The target was the restriction alleviation protein Lar from the Pseudomonas syringae group.

Target sequence: MSNTPNSTELLPCPFCGQQDAFVEQLDSDASVVICQGRVGEHAACLSRGPVGLREHEVEDQPGRNAAVREWNNRAQHATAKVVLPERRLICSYEDAGFNDCIDEVAQLNGIKL

Starting minibinder sequence: SNAEEYQLAFMHNNVFAPMLRQLGEDGLSKKDWQTIKKGFSIIDKALRKKEAKKAKKTMSKLFKILVKALQAKANQ

Predicted starting complex, target first:
Amino acid sequence: MSNTPNSTELLPCPFCGQQDAFVEQLDSDASVVICQGRVGEHAACLSRGPVGLREHEVEDQPGRNAAVREWNNRAQHATAKVVLPERRLICSYEDAGFNDCIDEVAQLNGIKL
Amino acid sequence: SNAEEYQLAFMHNNVFAPMLRQLGEDGLSKKDWQTIKKGFSIIDKALRKKEAKKAKKTMSKLFKILVKALQAKANQ
């Protein structure tokens, strides 16, 4: 049995391509993977995996196993291009603002909605 | 609920991360990077507490910051 962590436990970030992610504990029950790969002098990628919840009472970090698994699954399915969600049905100013952002990103990226 | 987490993961993976890559080096100010970093933490905590409105509100705020930065880069 080998649960020894090493530099290959986390697949390279699907967004920046760097192998510079780490597991951050959020609380007593959850962890998340965060990429700290540098994409500029003072800029980090900050790509995040889904939150991993504790699956077993015996984990080095609560939720580490789930967070690592979800990160690696995402690394295989990540897209390099922007893919926009459906617009929201407008129930608030926030929904309208969200839709405005979708429209602007679509225009900037040449995406037909 | 699971629907909000799915939508957040979709936005993070398919919208925000590619936008951050498009912005690249010096595309965001140091202050905006700190705001983005703090916002992701707020969203993660809000989802764990099932505070969907807070997560959505924070996500929209981050989206606006990224869009503004991308517009500014396009105008360089």

All structures and changes in binding described here were predicted by computation, not measured.

## Round 1: Positions 17 and 21

The binder's first helix received A17→G and R21→K, and the modelled interface deteriorated relative to the starting design. Both original residues had rested against target F15, and R21 had also hydrogen-bonded to its backbone. The variant could not be placed reliably, so its contacts were unknown. Glycine may have loosened the helix, or lysine may have reproduced arginine's hydrogen bond poorly. The starting design remained the reference, the best design so far.

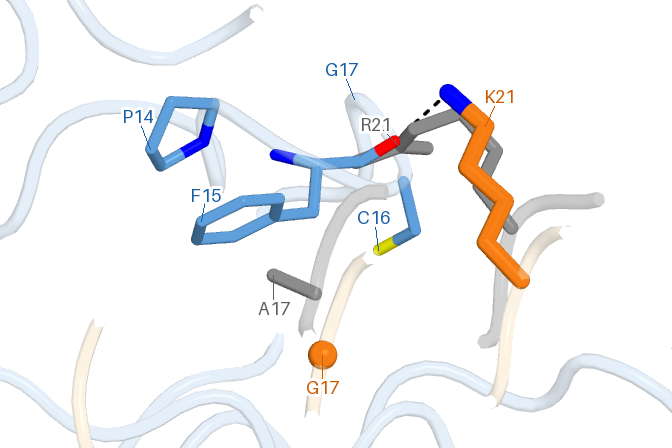
R21→K and A17→G near target P14, F15, C16 and G17, with old side chains in gray, new ones in orange and target residues in blue. In every panel, a dashed line is a polar contact in that particular model; a bond that most other predictions lack is treated as absent in the text.

## Round 2: Positions 10 and 44

With F10→L in helix 1 and D44→E in helix 2, the modelled interface deteriorated sharply. Binder F10 had lain against target V83, L84 and P85, while D44 had formed a salt bridge with target R48. No dependable binding mode emerged. Leucine offers less surface than an aromatic ring, and glutamate holds the same charge farther out, so either could have spoiled the fit.

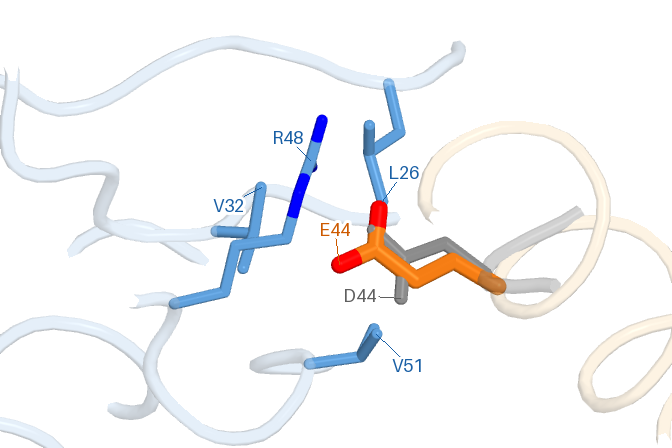
D44→E, overlaid on the reference pose, near target L26, V32, R48 and V51.

## Round 3: Position 14

A single mutation in helix 1, N14→I, made the modelled interface deteriorate. Binder N14 had touched target V83, and their backbones had shared a hydrogen bond. Isoleucine could in principle keep that bond, but its branched side chain may have hindered the close approach. The variant's placement was too uncertain to check this.

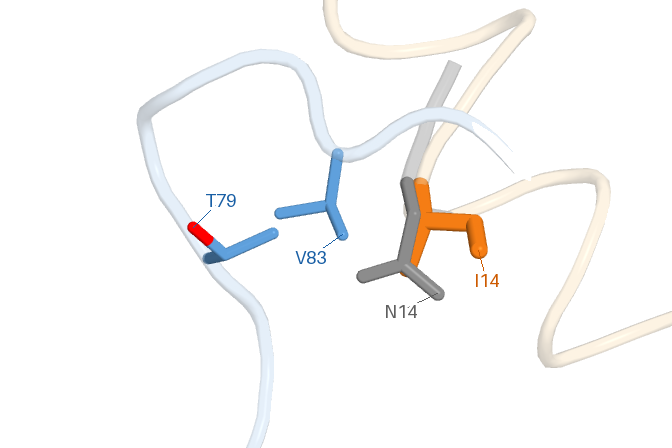
N14→I, superimposed on the reference pose, beside target T79 and V83.

## Round 4: Positions 17 and 33

Pairing A17→V in helix 1 with W33→F in helix 2 improved the modelled interface. Valine kept alanine's contact with target F15 and also reached S47. Phenylalanine retained tryptophan's contacts with target A43, A44 and L46 and added H42. Elsewhere, binder R48 lost touch with target L26.

A slightly larger side chain at 17 may have filled spare room, while a smaller ring at 33 may have sat more comfortably against the target loop. Neither mutation was tested alone, and both were carried into the new reference.

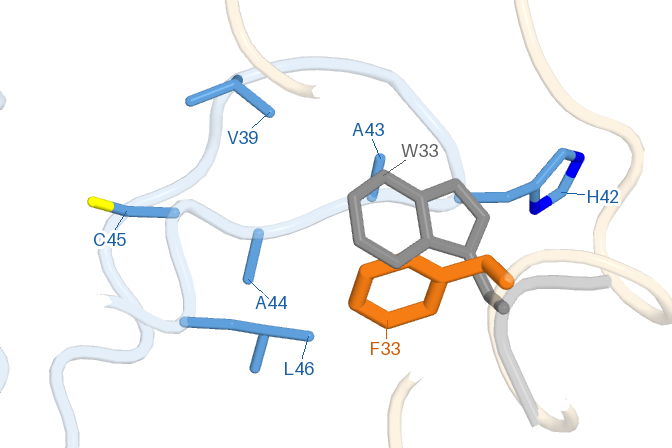
W33→F beside target V39 and the stretch from H42 to L46.

## Round 5: Positions 11, 12, 17 and 64

M11→A, H12→A and V17→L in helix 1 came with K64→E in helix 3, and the modelled interface deteriorated greatly. In the reference, M11 had contacted target P85 and F98, and H12 had touched target R48 and hydrogen-bonded to the L46 backbone. V17 had sat against target F15 and S47, whereas K64 only grazed target C101. The variant found no convincing position, perhaps because the alanines removed packing or leucine crowded the space valine had filled.

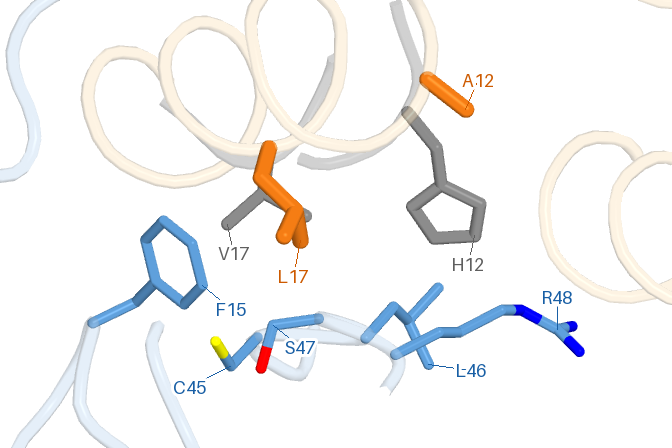
V17→L and H12→A, laid over the reference pose, near target F15, L46, S47 and R48.

## Round 6: Positions 30 and 40

Two mutations in helix 2, K30→Q and F40→Q, caused a large deterioration of the modelled interface. K30 had leaned on target H42, and F40 on target L46. The new contacts could not be established. Replacing a hydrophobic ring beside leucine with a polar amide was a plausible cost, though it could not be separated from the change at 30.

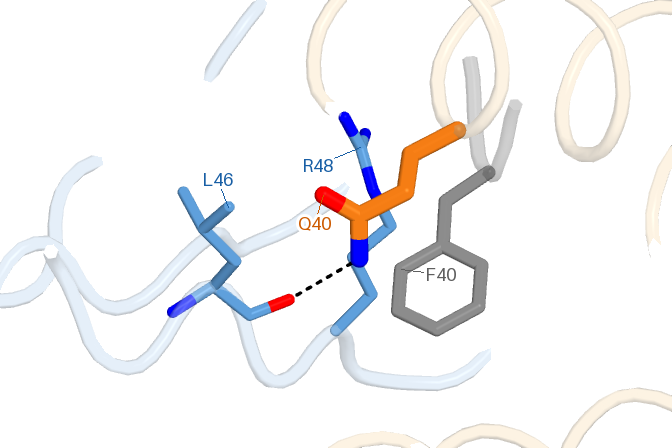
F40→Q next to target L46 and R48.

## Round 7: Positions 12, 13, 25 and 33

After H12→V, N13→E, E25→A and F33→K, the modelled interface deteriorated markedly. Binder H12 and N13 had hydrogen-bonded to the target backbone at L46 and R48, respectively. E25, in the loop after helix 1, had touched target G40, and F33 had covered target H42, A43, A44 and L46. The prediction gave no trustworthy arrangement. Among the possible causes, lysine brought a charge to a largely nonpolar patch, and glutamate lacked asparagine's side-chain hydrogen-bond donor.

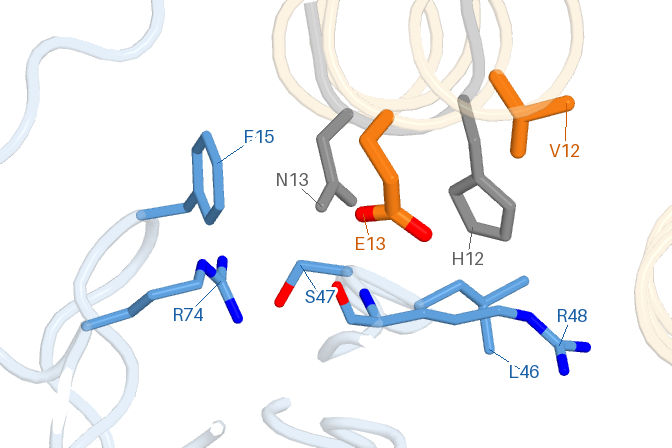
N13→E and H12→V, set on the reference pose, near target F15, L46, R48 and R74.

## Round 8: Positions 10 and 40

F10→W was combined with F40→S, and the modelled interface deteriorated severely. The two phenylalanines had served separate target patches, F10 at V83 to P85 and F40 at L46. How the variant would sit was unclear. Tryptophan may have been too bulky for the first patch, or serine too small and polar for the second.

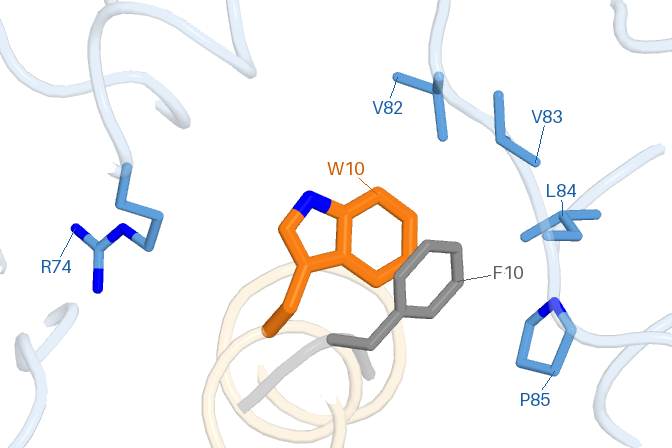
F10→W near target R74 and residues V82 to P85.

## Round 9: Positions 12, 25, 40 and 64

The set H12→R, E25→D, F40→V and K64→G made the modelled interface deteriorate steeply. Binder H12 had lain against target R48, E25 against target G40 and F40 against target L46, with K64 just brushing target C101. No reliable complex was predicted. Arginine might have repelled target R48, valine might have fallen short of L46, and glycine might have destabilized helix 3.

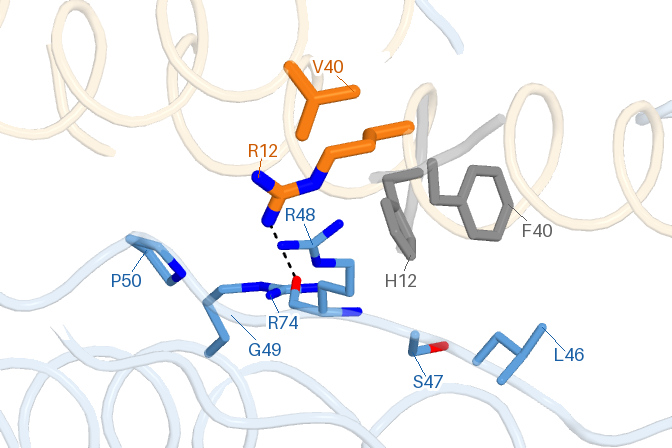
H12→R and F40→V beside target L46 to P50 and R74.

## Round 10: Positions 30, 33, 60 and 70

When K30→T and F33→N in helix 2 joined S60→Y and L70→W in helix 3, the modelled interface deteriorated substantially. K30 and F33 had both met the target loop around H42. S60 had hydrogen-bonded to target E94, and L70 had contacted target L108. The variant's orientation was unresolved, leaving both the loss of the ring at 33 and the added bulk on helix 3 as possible explanations.

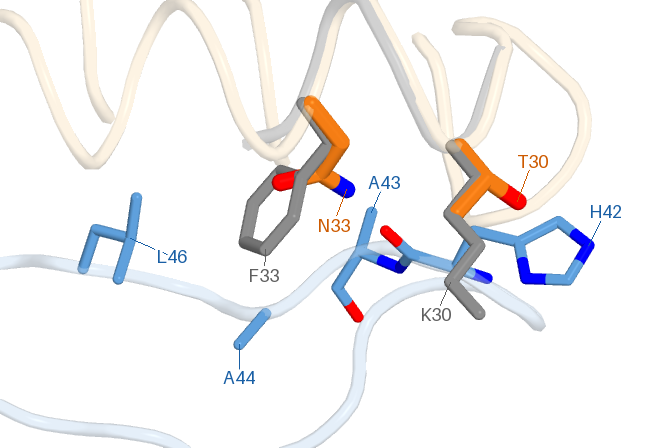
F33→N and K30→T, overlaid on the reference pose, with target H42, A43, A44 and L46.

## Round 11: Positions 20 and 57

L20→P in helix 1 and K57→E in helix 3 brought a major deterioration of the modelled interface. L20 had nestled against target L46, while K57 had only skimmed target E94. The new residues could not be located with confidence. Proline lacks the backbone hydrogen-bond donor that a helix uses and may have distorted helix 1, although glutamate near target E94 could also have been unfavorable.

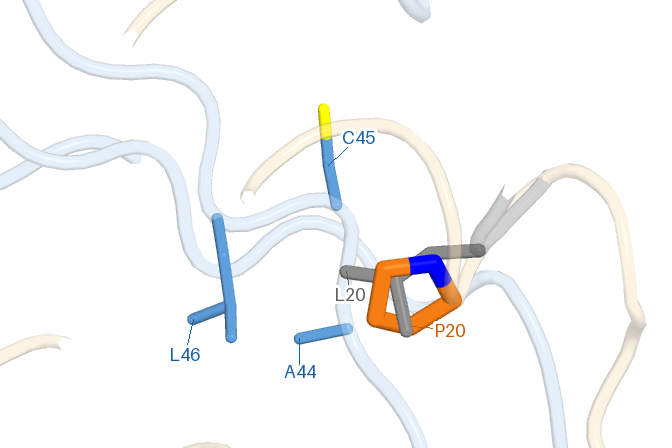
L20→P, superimposed on the reference pose, near target A44, C45 and L46.

## Round 12: Positions 11, 12, 13 and 40

With M11→I, H12→D, N13→L and F40→I, the modelled interface deteriorated greatly. M11 had packed against target P85 and F98, H12 and N13 had bonded to the target backbone at L46 and R48, and F40 had covered target L46. No clear binding geometry was found. Positions 11 and 40 stayed hydrophobic, so either shape mattered there or the changes at 12 and 13 were costly.

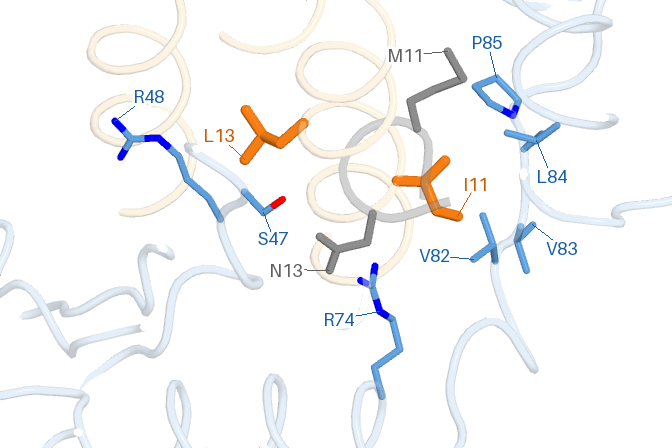
M11→I and N13→L near target S47, R48, R74 and V82 to P85.

## Round 13: Position 21

R21→F was tried alone, and the modelled interface deteriorated sharply. Arginine had hydrogen-bonded to the backbone of target F15. Phenylalanine gave up that bond and instead packed against target F15, C16, V39 and C45. Touching more of the target did not compensate, which suggested that this site favored a polar, hydrogen-bonding side chain over extra hydrophobic surface.

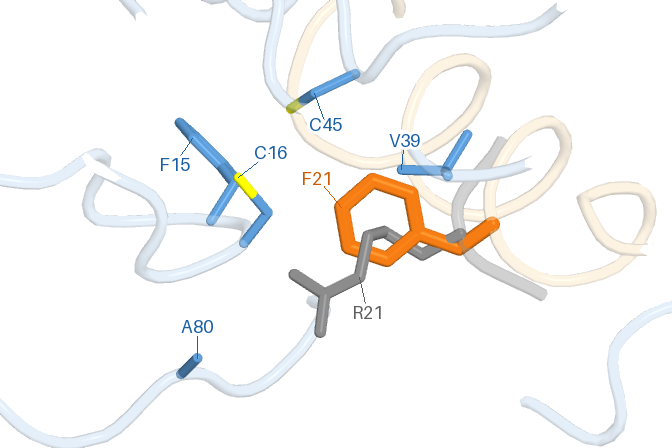
R21→F among target F15, C16, V39, C45 and A80.

## Round 14: Positions 20 and 56

Introducing L20→W in helix 1 and K56→Y in helix 3 made the modelled interface deteriorate severely. L20 had contacted target L46, and K56 had sat close to the like charge of target R88. Tyrosine should have removed that repulsion, yet the variant had no well-defined placement. Tryptophan may have been too large at 20, hiding any benefit at 56.

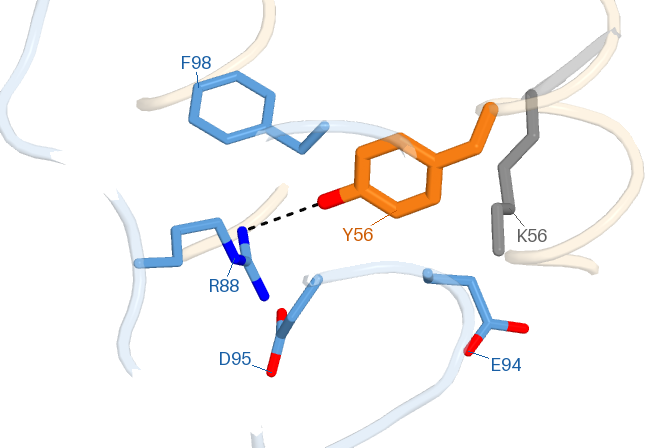
K56→Y near target R88, E94, D95 and F98.

## Round 15: Positions 17, 33, 48 and 63

The binder mutations V17→L, F33→V, R48→E and F63→I led to a large deterioration of the modelled interface. V17 had met target F15 and S47, and F33 the target loop around A43. Binder R48 had formed a salt bridge with target D27, while F63 had lain against target F98, C101, I102 and V105. The new contacts were uncertain, but losing both rings and placing a negative charge near target D27 were plausible penalties.

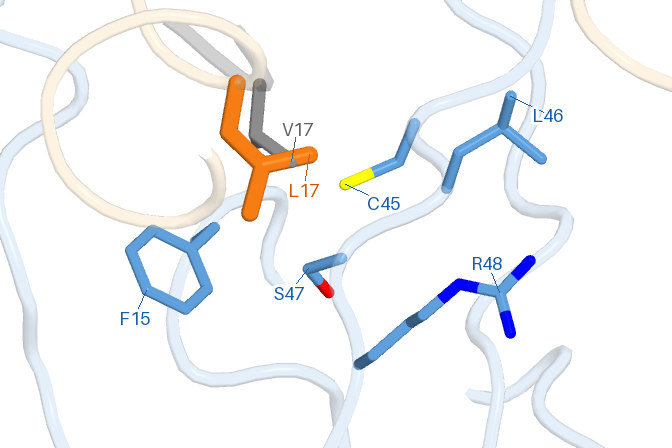
V17→L, laid over the reference pose, near target F15 and C45 to R48.

## Round 16: Position 33

On its own, F33→L made the modelled interface deteriorate markedly. Phenylalanine had spread across target H42, A43, A44 and L46, whereas the leucine variant could not be positioned reliably. Hydrophobicity alone therefore seemed insufficient. Since tryptophan had also packed here, the target loop probably favored a broad, flat aromatic face.

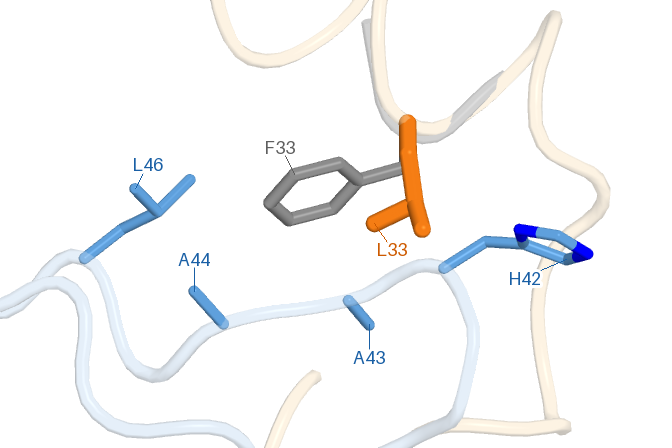
F33→L, set on the reference pose, beside target H42, A43, A44 and L46.

## Round 17: Position 20

With L20→I in helix 1, the modelled interface improved over the reference from round 4. Leucine had pressed on target L46, while isoleucine made light contact across target V39, A43, A44, C45 and L46. Binder E25 also gained a backbone-to-backbone hydrogen bond with target E41, and binder R48 regained its contact with target L26.

Isoleucine matches leucine in size but branches closer to the backbone, which may have let the neighboring loops settle together. The mutation was kept in the new reference.

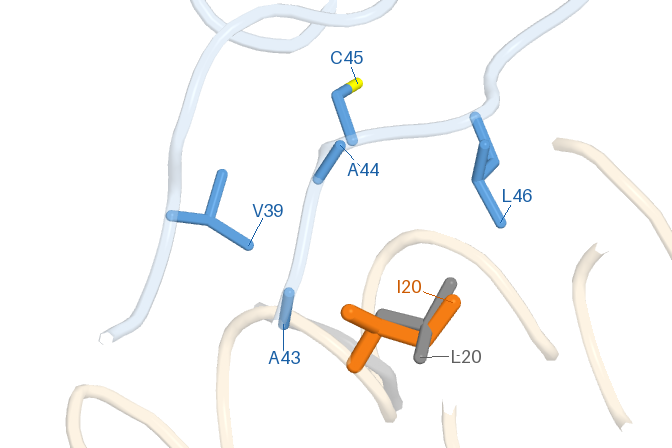
L20→I beside target V39, A43, A44, C45 and L46.

## Round 18: Positions 12, 35, 50 and 74

H12→Q, T35→I, K50→R and A74→Q were made together, and the modelled interface improved. Q12 lost histidine's hydrogen bond to the target L46 backbone and only brushed target R48. Position 35 in helix 2 and position 50 in the following loop had no persistent target contact before or after, and position 74 in helix 3 grazed target L108 in both forms.

Elsewhere, binder F40 gained contact with target R48, while binder V67 and Q71 lost their packing against target C101 and E104, respectively. These contacts did not clearly explain the gain, and no single mutation could be credited. All four were carried forward.

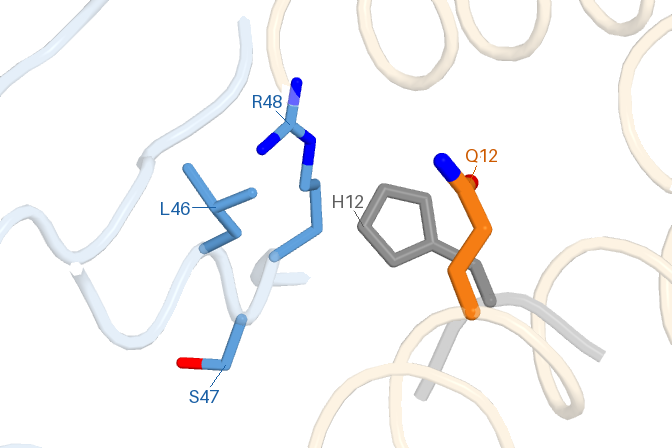
H12→Q near target L46, S47 and R48.

## What the predictions favored

The best design combined H12→Q, A17→V, L20→I, W33→F, T35→I, K50→R and A74→Q. Its modelled interface was confidently predicted and greatly improved over the start.

Final sequence: SNAEEYQLAFMQNNVFVPMIRQLGEDGLSKKDFQIIKKGFSIIDKALRKREAKKAKKTMSKLFKILVKALQAKQNQ

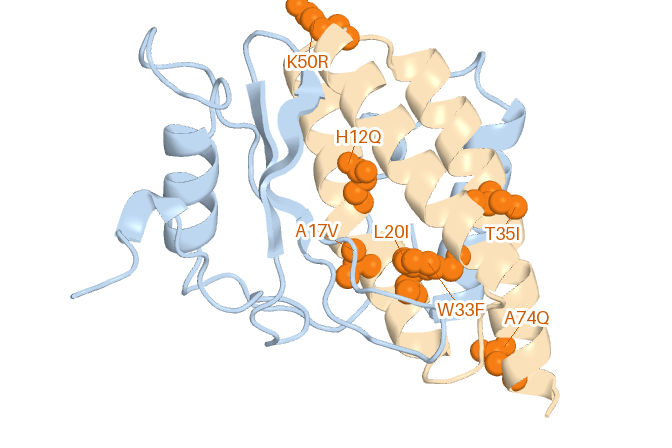
The whole final complex, with the target in pale blue, the binder in pale orange and the side chains that differ from the start as orange spheres.

The clearest preferences lay around target F15 and the target loop from V39 to R48. Here the predictions favored an aromatic ring at binder position 33, isoleucine over leucine at 20, and a hydrogen-bonding arginine at 21. Valine at 17 and phenylalanine at 40 also suited this surface, though both were judged only in combinations. Binder N13 and E25 supplied hydrogen bonds to the target backbone, whereas the one from H12 proved dispensable.

A second, largely hydrophobic surface comprised target V82 to P85 and the helical face from F98 to L108. Binder F10, M11, V15, P18, M19, M59, F63 and L70 covered it, and N14, preferred over isoleucine, paired its backbone with target V83. Salt bridges joined binder E25, D44, R48 and K56 to target R38, R48, D27 and D95, respectively, although none was tested in isolation.

The single mutations argued against leucine at 33, phenylalanine at 21 and isoleucine at 14. More tentatively, the combinations argued against proline or tryptophan at 20, glycine or leucine at 17, and removing the ring at 40. For predicted binding to Lar, the favored approach was to preserve the aromatic contacts and complementary charges while making small adjustments to side-chain shape against the target's loops.